Engineer: The target is a DUF2867 domain-containing protein from Actinomycetes: MSAPAFVDEHRRVVAAPRGRVWEALHEYGGVLARDRDGLLFRLLGTEPHAGFAVSAAVPGERLVLQGRHRFSRYRLVFALSDAPGGTEVAARTYADFPGPQGFVYRTLVVGSRGHAVAVRGMLRSIDRASR

The starting minibinder is: SILKIFIIIIKILIKELEKALDDMDEDDEDYEDLKNVIAQYRFVLKKLKVIEKTSSSGSGSSSPEIAQLVVSIMQLVMQFYND

A model of the two together, with the target as the first chain:
């Protein structure tokens, strides 16, 4: 299986030490990976059911979440680095959208900026939890 | 059908995004972006429902439905980026 293609990246500087930001990020990843049930996830056919599984956790550095469903195979990488004012959190999205149906799904979610709003919301949640 | 699945997905997304908007301060930096996403999804939903009605009399080919869906989504994306 080839790695999914790069989609986009969003960044936020969090006014907190890297260790505190890591703890918030790691806990947030656990929330995303928590078993959830819902019509949307069943319609998409998410695997795992929660939509994400933690595939790597490097303390203070990186958290990798991944999953797949009917229209997409995806990976979300959160990377931490030092920055003026605190810690920068970069959320990188990689995904494949196979076939015409995948193309439609990509256009709907990524092209409309729905994905961007969601990821920026995740970064805001991590920021709040760090402070 | 795949068209029906996308219609249901968009309906659920609109519902969830509207709940998020209701919980968001109007001066939040993403407030207007979220409103625009909801408006775009409502526009797409309207277009998909028209496609569903016009294709329900034909049984068989899903290629025209997918092509119309692709064109509708591309028009939405172009409108979004021209703003």
């Amino acid at each position: 299986m080839s790695a999914p293609a790069f989609v986009d990246e969003h960044r936020r500087v969090v006014a907190a030490p890297r260790g505190r930001v890591w703890e918030a990020l790691h806990e947030y990843g656990g929330v995303l990976a928590r078993d959830r049930d819902g019509l949307l996830f069943r319609l998409l056919g998410t695997e795992p059911h929660a939509g994400f599984a933690v595939s790597a956790a490097v303390p203070g550095e990186r958290l990798v979440l991944q999953g797949r469903h009917r229209f997409s195979r995806y990976r979300l990488v959160f990377a931490l680095s030092d920055a003026p004012g605190g810690t920068e959190v970069a959320a990188r999205t990689y995904a494949d959208f196979p076939g015409p149906q995948g193309f439609v799904y990509r256009t709907l979610v990524v092209g409309s900026r729905g994905h961007a709003v969601a990821v920026r919301g995740m970064l805001r949640s991590i920021d709040r939890a760090s402070r | 059908s795949i068209l029906k699945i996308f219609i249901i997905i968009i309906k659920i997304l609109i519902k969830e995004l509207e709940k998020a908007l209701d919980d968001m301060d109007e001066d939040d930096e993403d407030y207007e972006d979220l409103k625009n996403v909801i408006a775009q999804y409502r526009f797409v939903l309207k277009k998909l429902k028209v496609i569903e009605k016009t294709s329900s009399s034909g049984s068989g080919s899903s290629s025209p439905e997918i092509a119309q869906l692709v064109v509708s989504i591309m028009q939405l994306v172009m409108q979004f980026y021209n703003d």

Analyst: All structures and binding changes here are computed predictions, unconfirmed by measurement.

Engineer: Binder V77, in helix 3, rests against target T107. Which way, if any, would V to F at position 77 move binding?

Analyst: Upward, by prediction, so it enters the working design. The ring keeps target T107 and reaches L108, G111 and S112, probably covering surface that valine cannot.

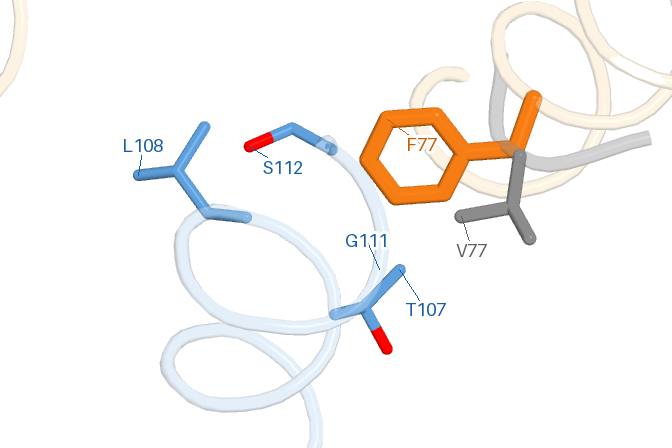
V to F at position 77, old side chain gray and new orange, with target T107, L108, G111 and S112 in blue. Only one of the repeated predictions is pictured each time, with dashes for its possible hydrogen bonds; the text counts only contacts that most of the models share.

Engineer: Binder Q40, in helix 2, hydrogen-bonds to the backbone of target S112. Does Q to E at position 40 gain or lose affinity?

Analyst: It loses predicted affinity, so glutamine stays. Glutamate only grazes target S112, perhaps because it cannot donate that hydrogen bond.

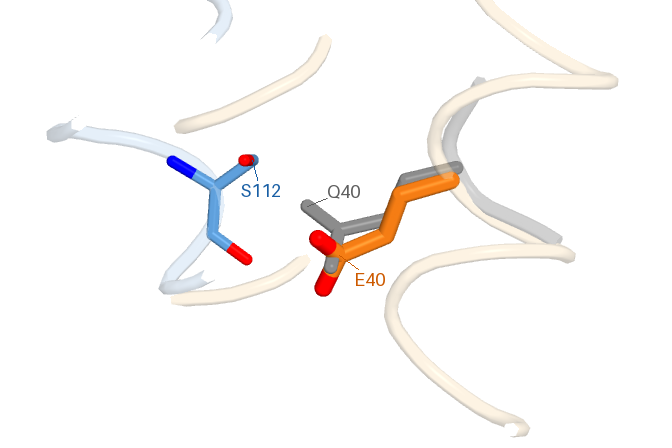
Q to E at position 40, with target S112.

Engineer: Binder L69, in helix 3, touches target V104. Should L to Y at position 69 go into affinity maturation?

Analyst: No; it seems to undermine modelled binding. Tyrosine still meets target V104, while binder I73 shifts from target T107 to V104. The larger ring may disturb neighboring packing.

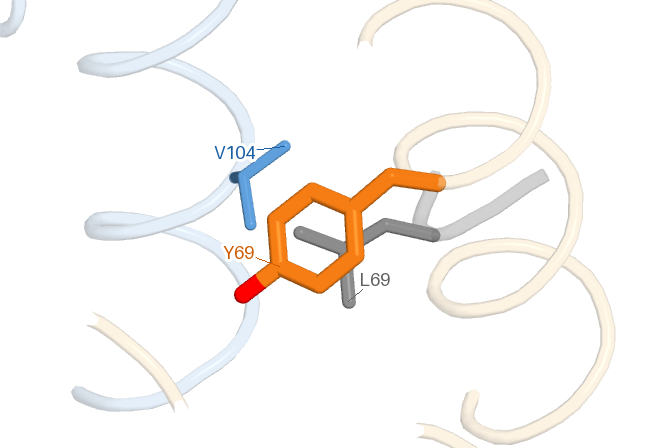
L to Y at position 69, with target V104.

Engineer: This round changes helix 3: S to D at position 63, V to G at 70 and V to K at 71. Of these, only binder V70 has steady contacts, with target F103 and V104. Before I order it, does binding suffer?

Analyst: No, it is predicted to improve, and all three carry forward. Aspartate meets target P100, glycine skims F103, V104 and T107, and lysine brushes F103. Glycine might let the helix settle closer, but no edit is isolated.

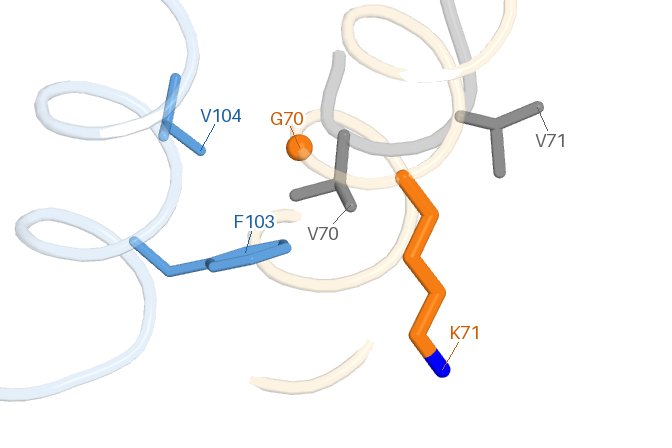
V to G at position 70 and V to K at 71, with target F103 and V104.

Engineer: In helix 1, binder F6 contacts target F71, V104, Y105 and L108, and binder I9 contacts target L43 and F71. Any benefit from F to D at position 6 with I to L at 9?

Analyst: None; the pair is a predicted liability and is dropped. Aspartate hydrogen-bonds to target Q101, and leucine touches L43 and Y105. One polar bond probably cannot replace the ring's hydrophobic packing, though either edit could contribute.

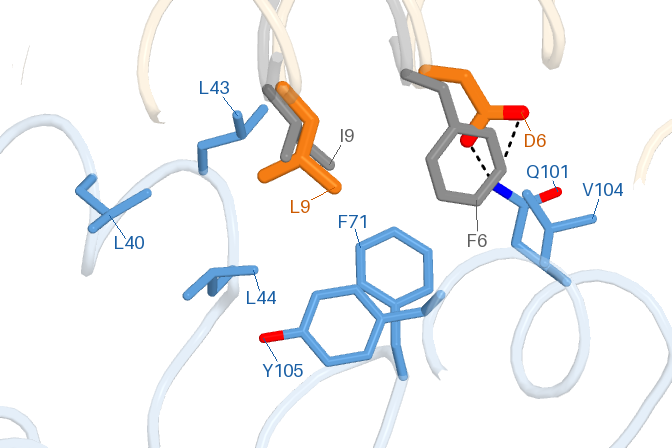
F to D at position 6 and I to L at 9, with target L43, F71, Q101, V104 and Y105.

Engineer: Also in helix 1, binder I12 lies against target L39 and L40, and binder L13 grazes target L40. Which way would I to V at position 12 with L to R at 13 move binding?

Analyst: Downward, in the model, so neither is kept. Valine retains only target L40, and arginine lightly touches V109, G114 and H115. Together they likely cover the target's leucines less well.

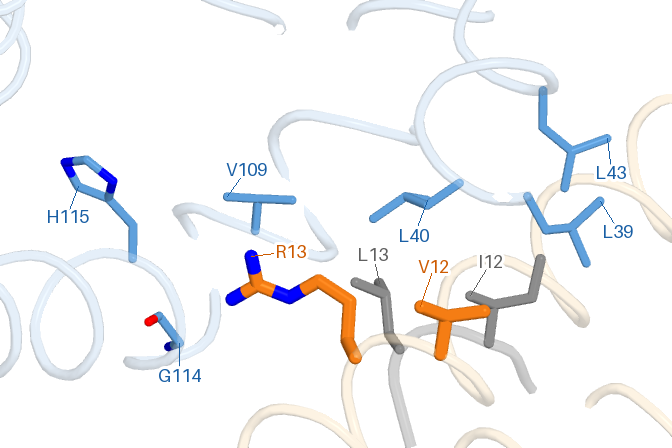
I to V at position 12 and L to R at 13, with target L39, L40, V109, G114 and H115.

Engineer: Binder I66, in helix 3, meets target P100 and Q101. Does I to L at position 66 gain or lose affinity?

Analyst: It gains predicted affinity and joins the working design. Leucine touches target P100 and V104, plausibly a better hydrophobic match. Binder V44 also picks up target L108, and binder Y81 hydrogen-bonds to the backbone of target S112.

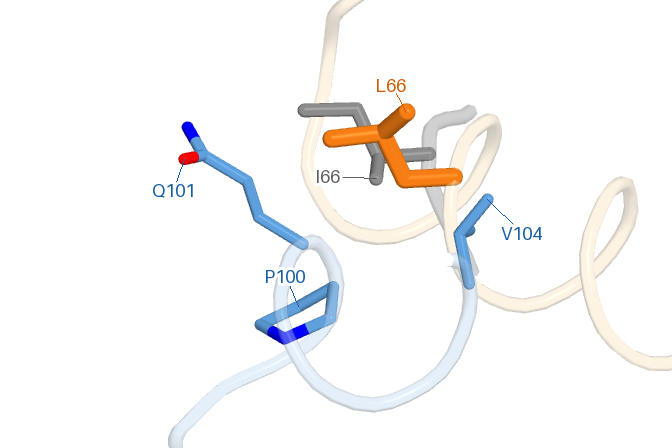
I to L at position 66, with target P100, Q101 and V104.

Engineer: Binder M74, in helix 3, just brushes target T107. Should M to F at position 74 go forward?

Analyst: No; it is expected to weaken binding. The ring settles against target T107, but binder V44 and I73 both lose target L108, suggesting that its bulk displaces other packing.

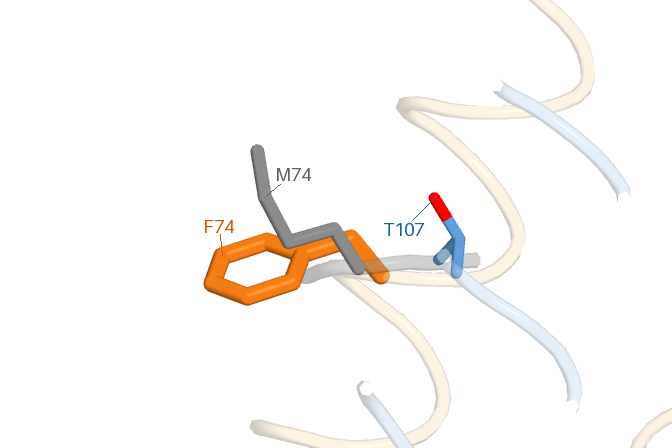
M to F at position 74, with target T107.

Engineer: Binder G70 skims target F103, V104 and T107, while binder F77 covers target T107, L108, G111 and S112. Before I order G to K at position 70 with F to E at 77, do they hurt?

Analyst: Yes, predicted binding suffers greatly, so both are dropped. Lysine touches target F103, and glutamate keeps only T107. Trading the ring for a charge probably costs packing, though lysine may share the blame.

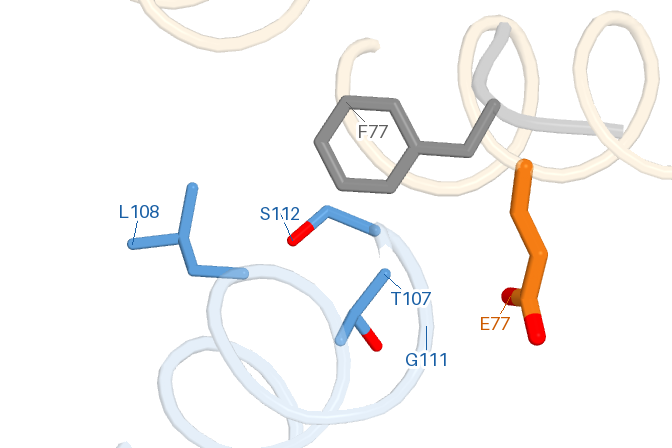
F to E at position 77, with target T107, L108, G111 and S112.

Engineer: Binder E29, in a loop, forms salt bridges with target R12 and R124. Any benefit from E to H at position 29?

Analyst: None; it is a computed liability, and glutamate stays. Histidine makes no lasting contact, presumably because those arginines favor a negative partner.

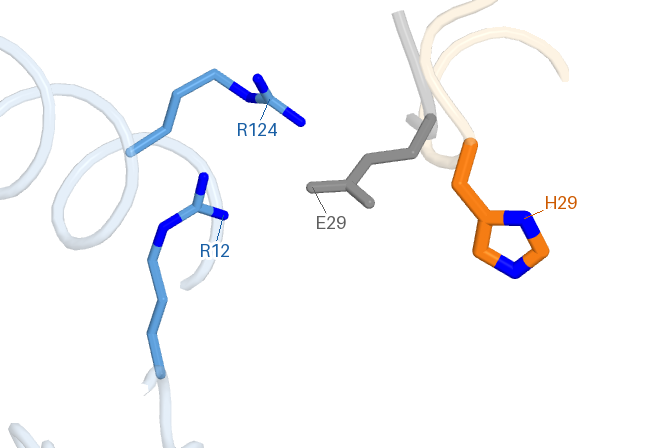
E to H at position 29, with target R12 and R124.

Engineer: Back to binder F77, on target T107, L108, G111 and S112. Which way would F to I at position 77 move binding?

Analyst: Downward, by prediction, so phenylalanine remains. Isoleucine loses target L108 and keeps the rest. Reach apparently matters here as well as hydrophobicity.

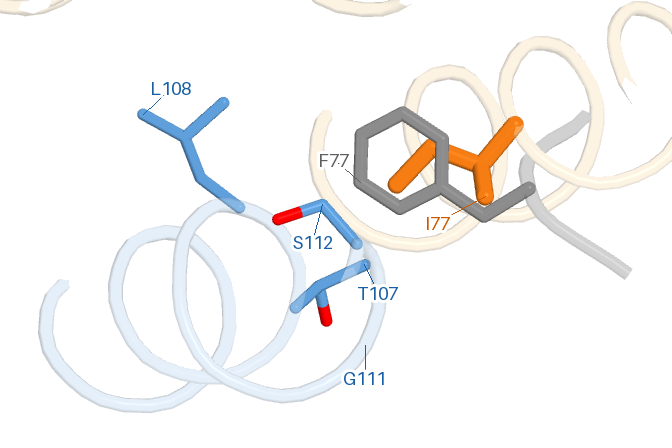
F to I at position 77, with target T107, L108, G111 and S112.

Engineer: Binder G70 sits lightly against target F103, V104 and T107. Does G to D at position 70 gain or lose affinity?

Analyst: It loses modelled affinity, and glycine stays. Aspartate finds no steady partner, and binder D63 and L66 lose target P100. A charge likely fits poorly beside this nonpolar surface.

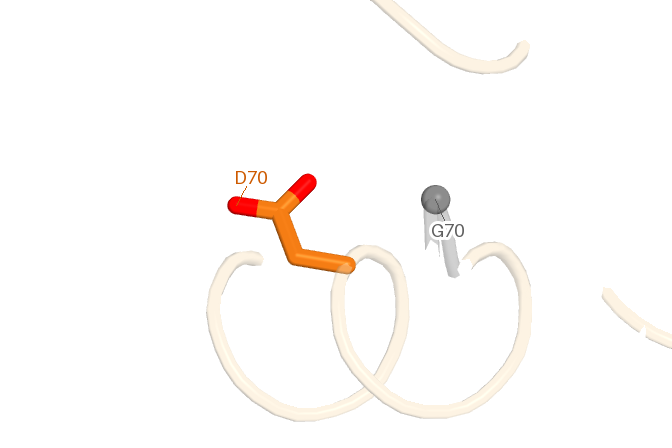
G to D at position 70, with the old binder laid onto the new pose and no target residue close enough to draw.

Engineer: Binder L66 contacts target P100 and V104, a turn from that lightly touching glycine. Should L to K at position 66 with G to R at 70 go into affinity maturation?

Analyst: No; they are predicted to undermine binding. Neither new side chain holds a target contact. Again, charges probably suit this patch poorly, though their effects are not separated.

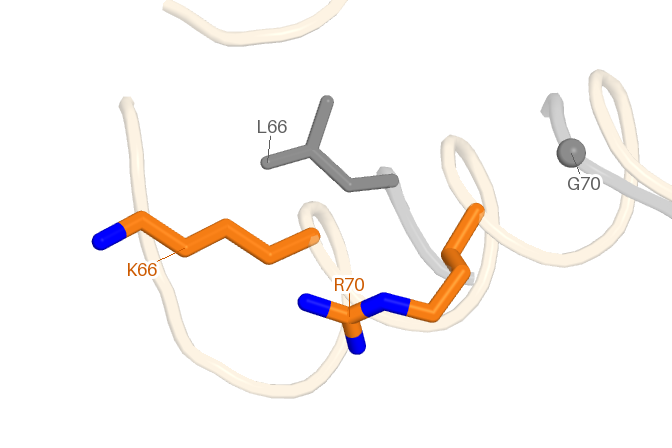
L to K at position 66 and G to R at 70, with the old binder laid onto the new pose and no target residue close enough to draw.

Engineer: Binder I5, in helix 1, leans on target L43. Before I order I to D at position 5, does it hurt?

Analyst: No, it is essentially neutral in the prediction, and the working design keeps isoleucine. Aspartate forms a salt bridge with target R70, which may offset the lost packing.

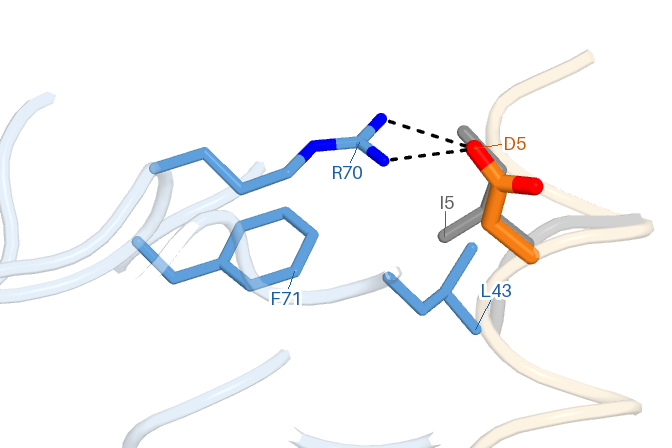
I to D at position 5, with target L43, R70 and F71.

Engineer: Binder A67, in helix 3, hardly reaches target P100 and F103. Any benefit from A to M at position 67?

Analyst: Yes, a predicted benefit, and it is kept. Methionine packs against both, its flexible nonpolar chain probably filling space that alanine leaves open.

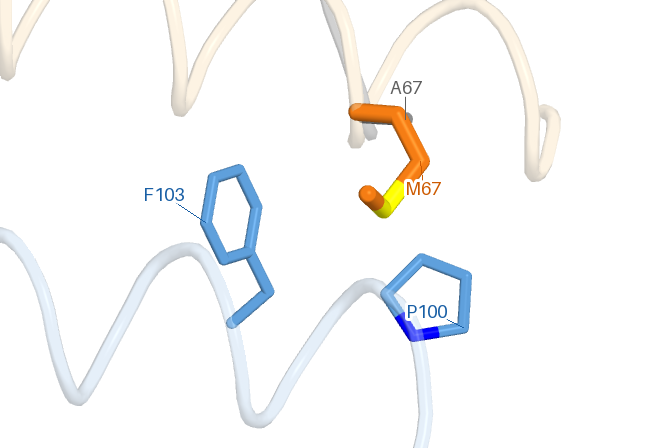
A to M at position 67, with target P100 and F103.

Engineer: Binder F6 touches target F71, Q101, V104, Y105 and L108; binder E29 pairs with target R12 and R124; binder K71 lies on target F103. Where do F to H at position 6, E to L at 29 and K to R at 71 move binding?

Analyst: Far downward, by prediction, so none is kept. Histidine retains only target F71 and V104, leucine loses both salt bridges, and arginine merely grazes target F103. Losses across separate patches probably add up.

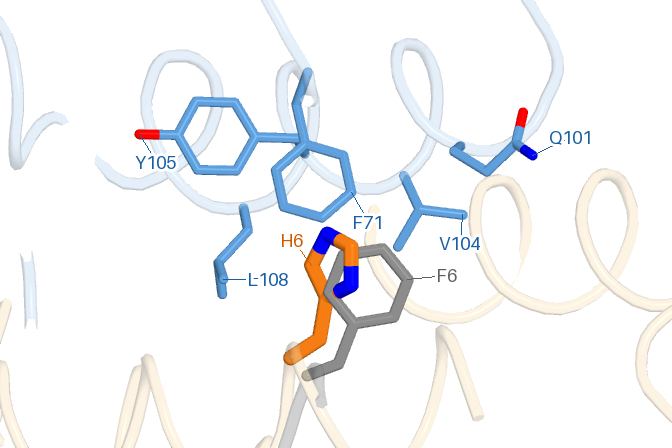
F to H at position 6, with target F71, Q101, V104, Y105 and L108.

Engineer: Binder I10, in helix 1, touches target L108. Binder Y81, in helix 3, hydrogen-bonds to the backbone of target S112 and rests on R113. Does I to V at position 10 with Y to Q at 81 gain or lose affinity?

Analyst: The pair gains predicted affinity and is kept. Valine still meets target L108. Glutamine stays against target R113 and hydrogen-bonds to it and to the G111 backbone. Those bonds may explain the gain, but valine could contribute.

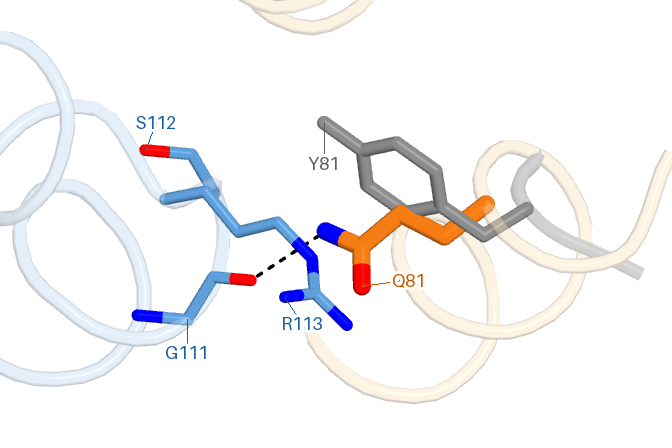
Y to Q at position 81, with target G111, S112 and R113.

Engineer: Which design is best overall?

Analyst: The working design, now with V10, D63, L66, M67, G70, K71, F77 and Q81. It is predicted to bind far better than the start, with a confidently modelled interface: SILKIFIIIVKILIKELEKALDDMDEDDEDYEDLKNVIAQYRFVLKKLKVIEKTSSSGSGSSDPELMQLGKSIMQLFMQFQND

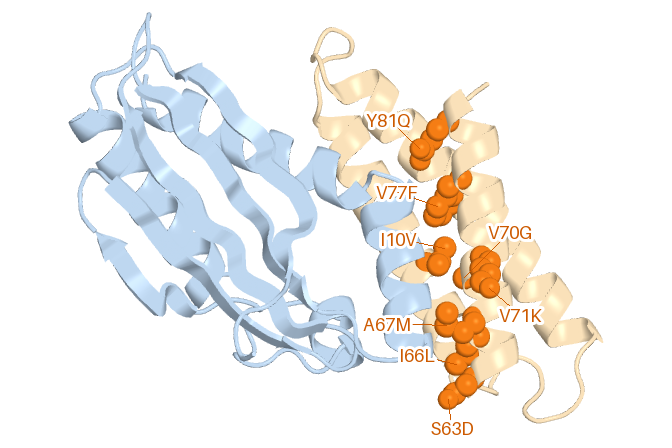
The final complex, target pale blue and binder pale orange, with side chains that differ from the start as orange spheres.

Engineer: What does this target want from a binder?

Analyst: The predictions favor hydrophobic cover along the target helix running from P100: phenylalanine at binder positions 6 and 77, leucine at 66 and methionine at 67. Binder I9 and I12 cover the target's L39, L40 and L43 patch, though they, like binder F6, change only alongside other edits.

They also favor hydrogen bonding from binder Q40, Y41 and Q81 around target G111 to R113, and acids at binder positions 28, 29, 30 and 33 facing target R12, R120 and R124. Of these, only binder Q40 and E29 are edited alone.

They disfavor removing those two polar partners, shrinking binder F77, putting large rings at binder positions 69 or 74, and adding charge at 66, 70 or 77, with glycine the preferred residue at 70. A new charge appears tolerable where it finds a partner, as aspartate at binder position 5 does with target R70.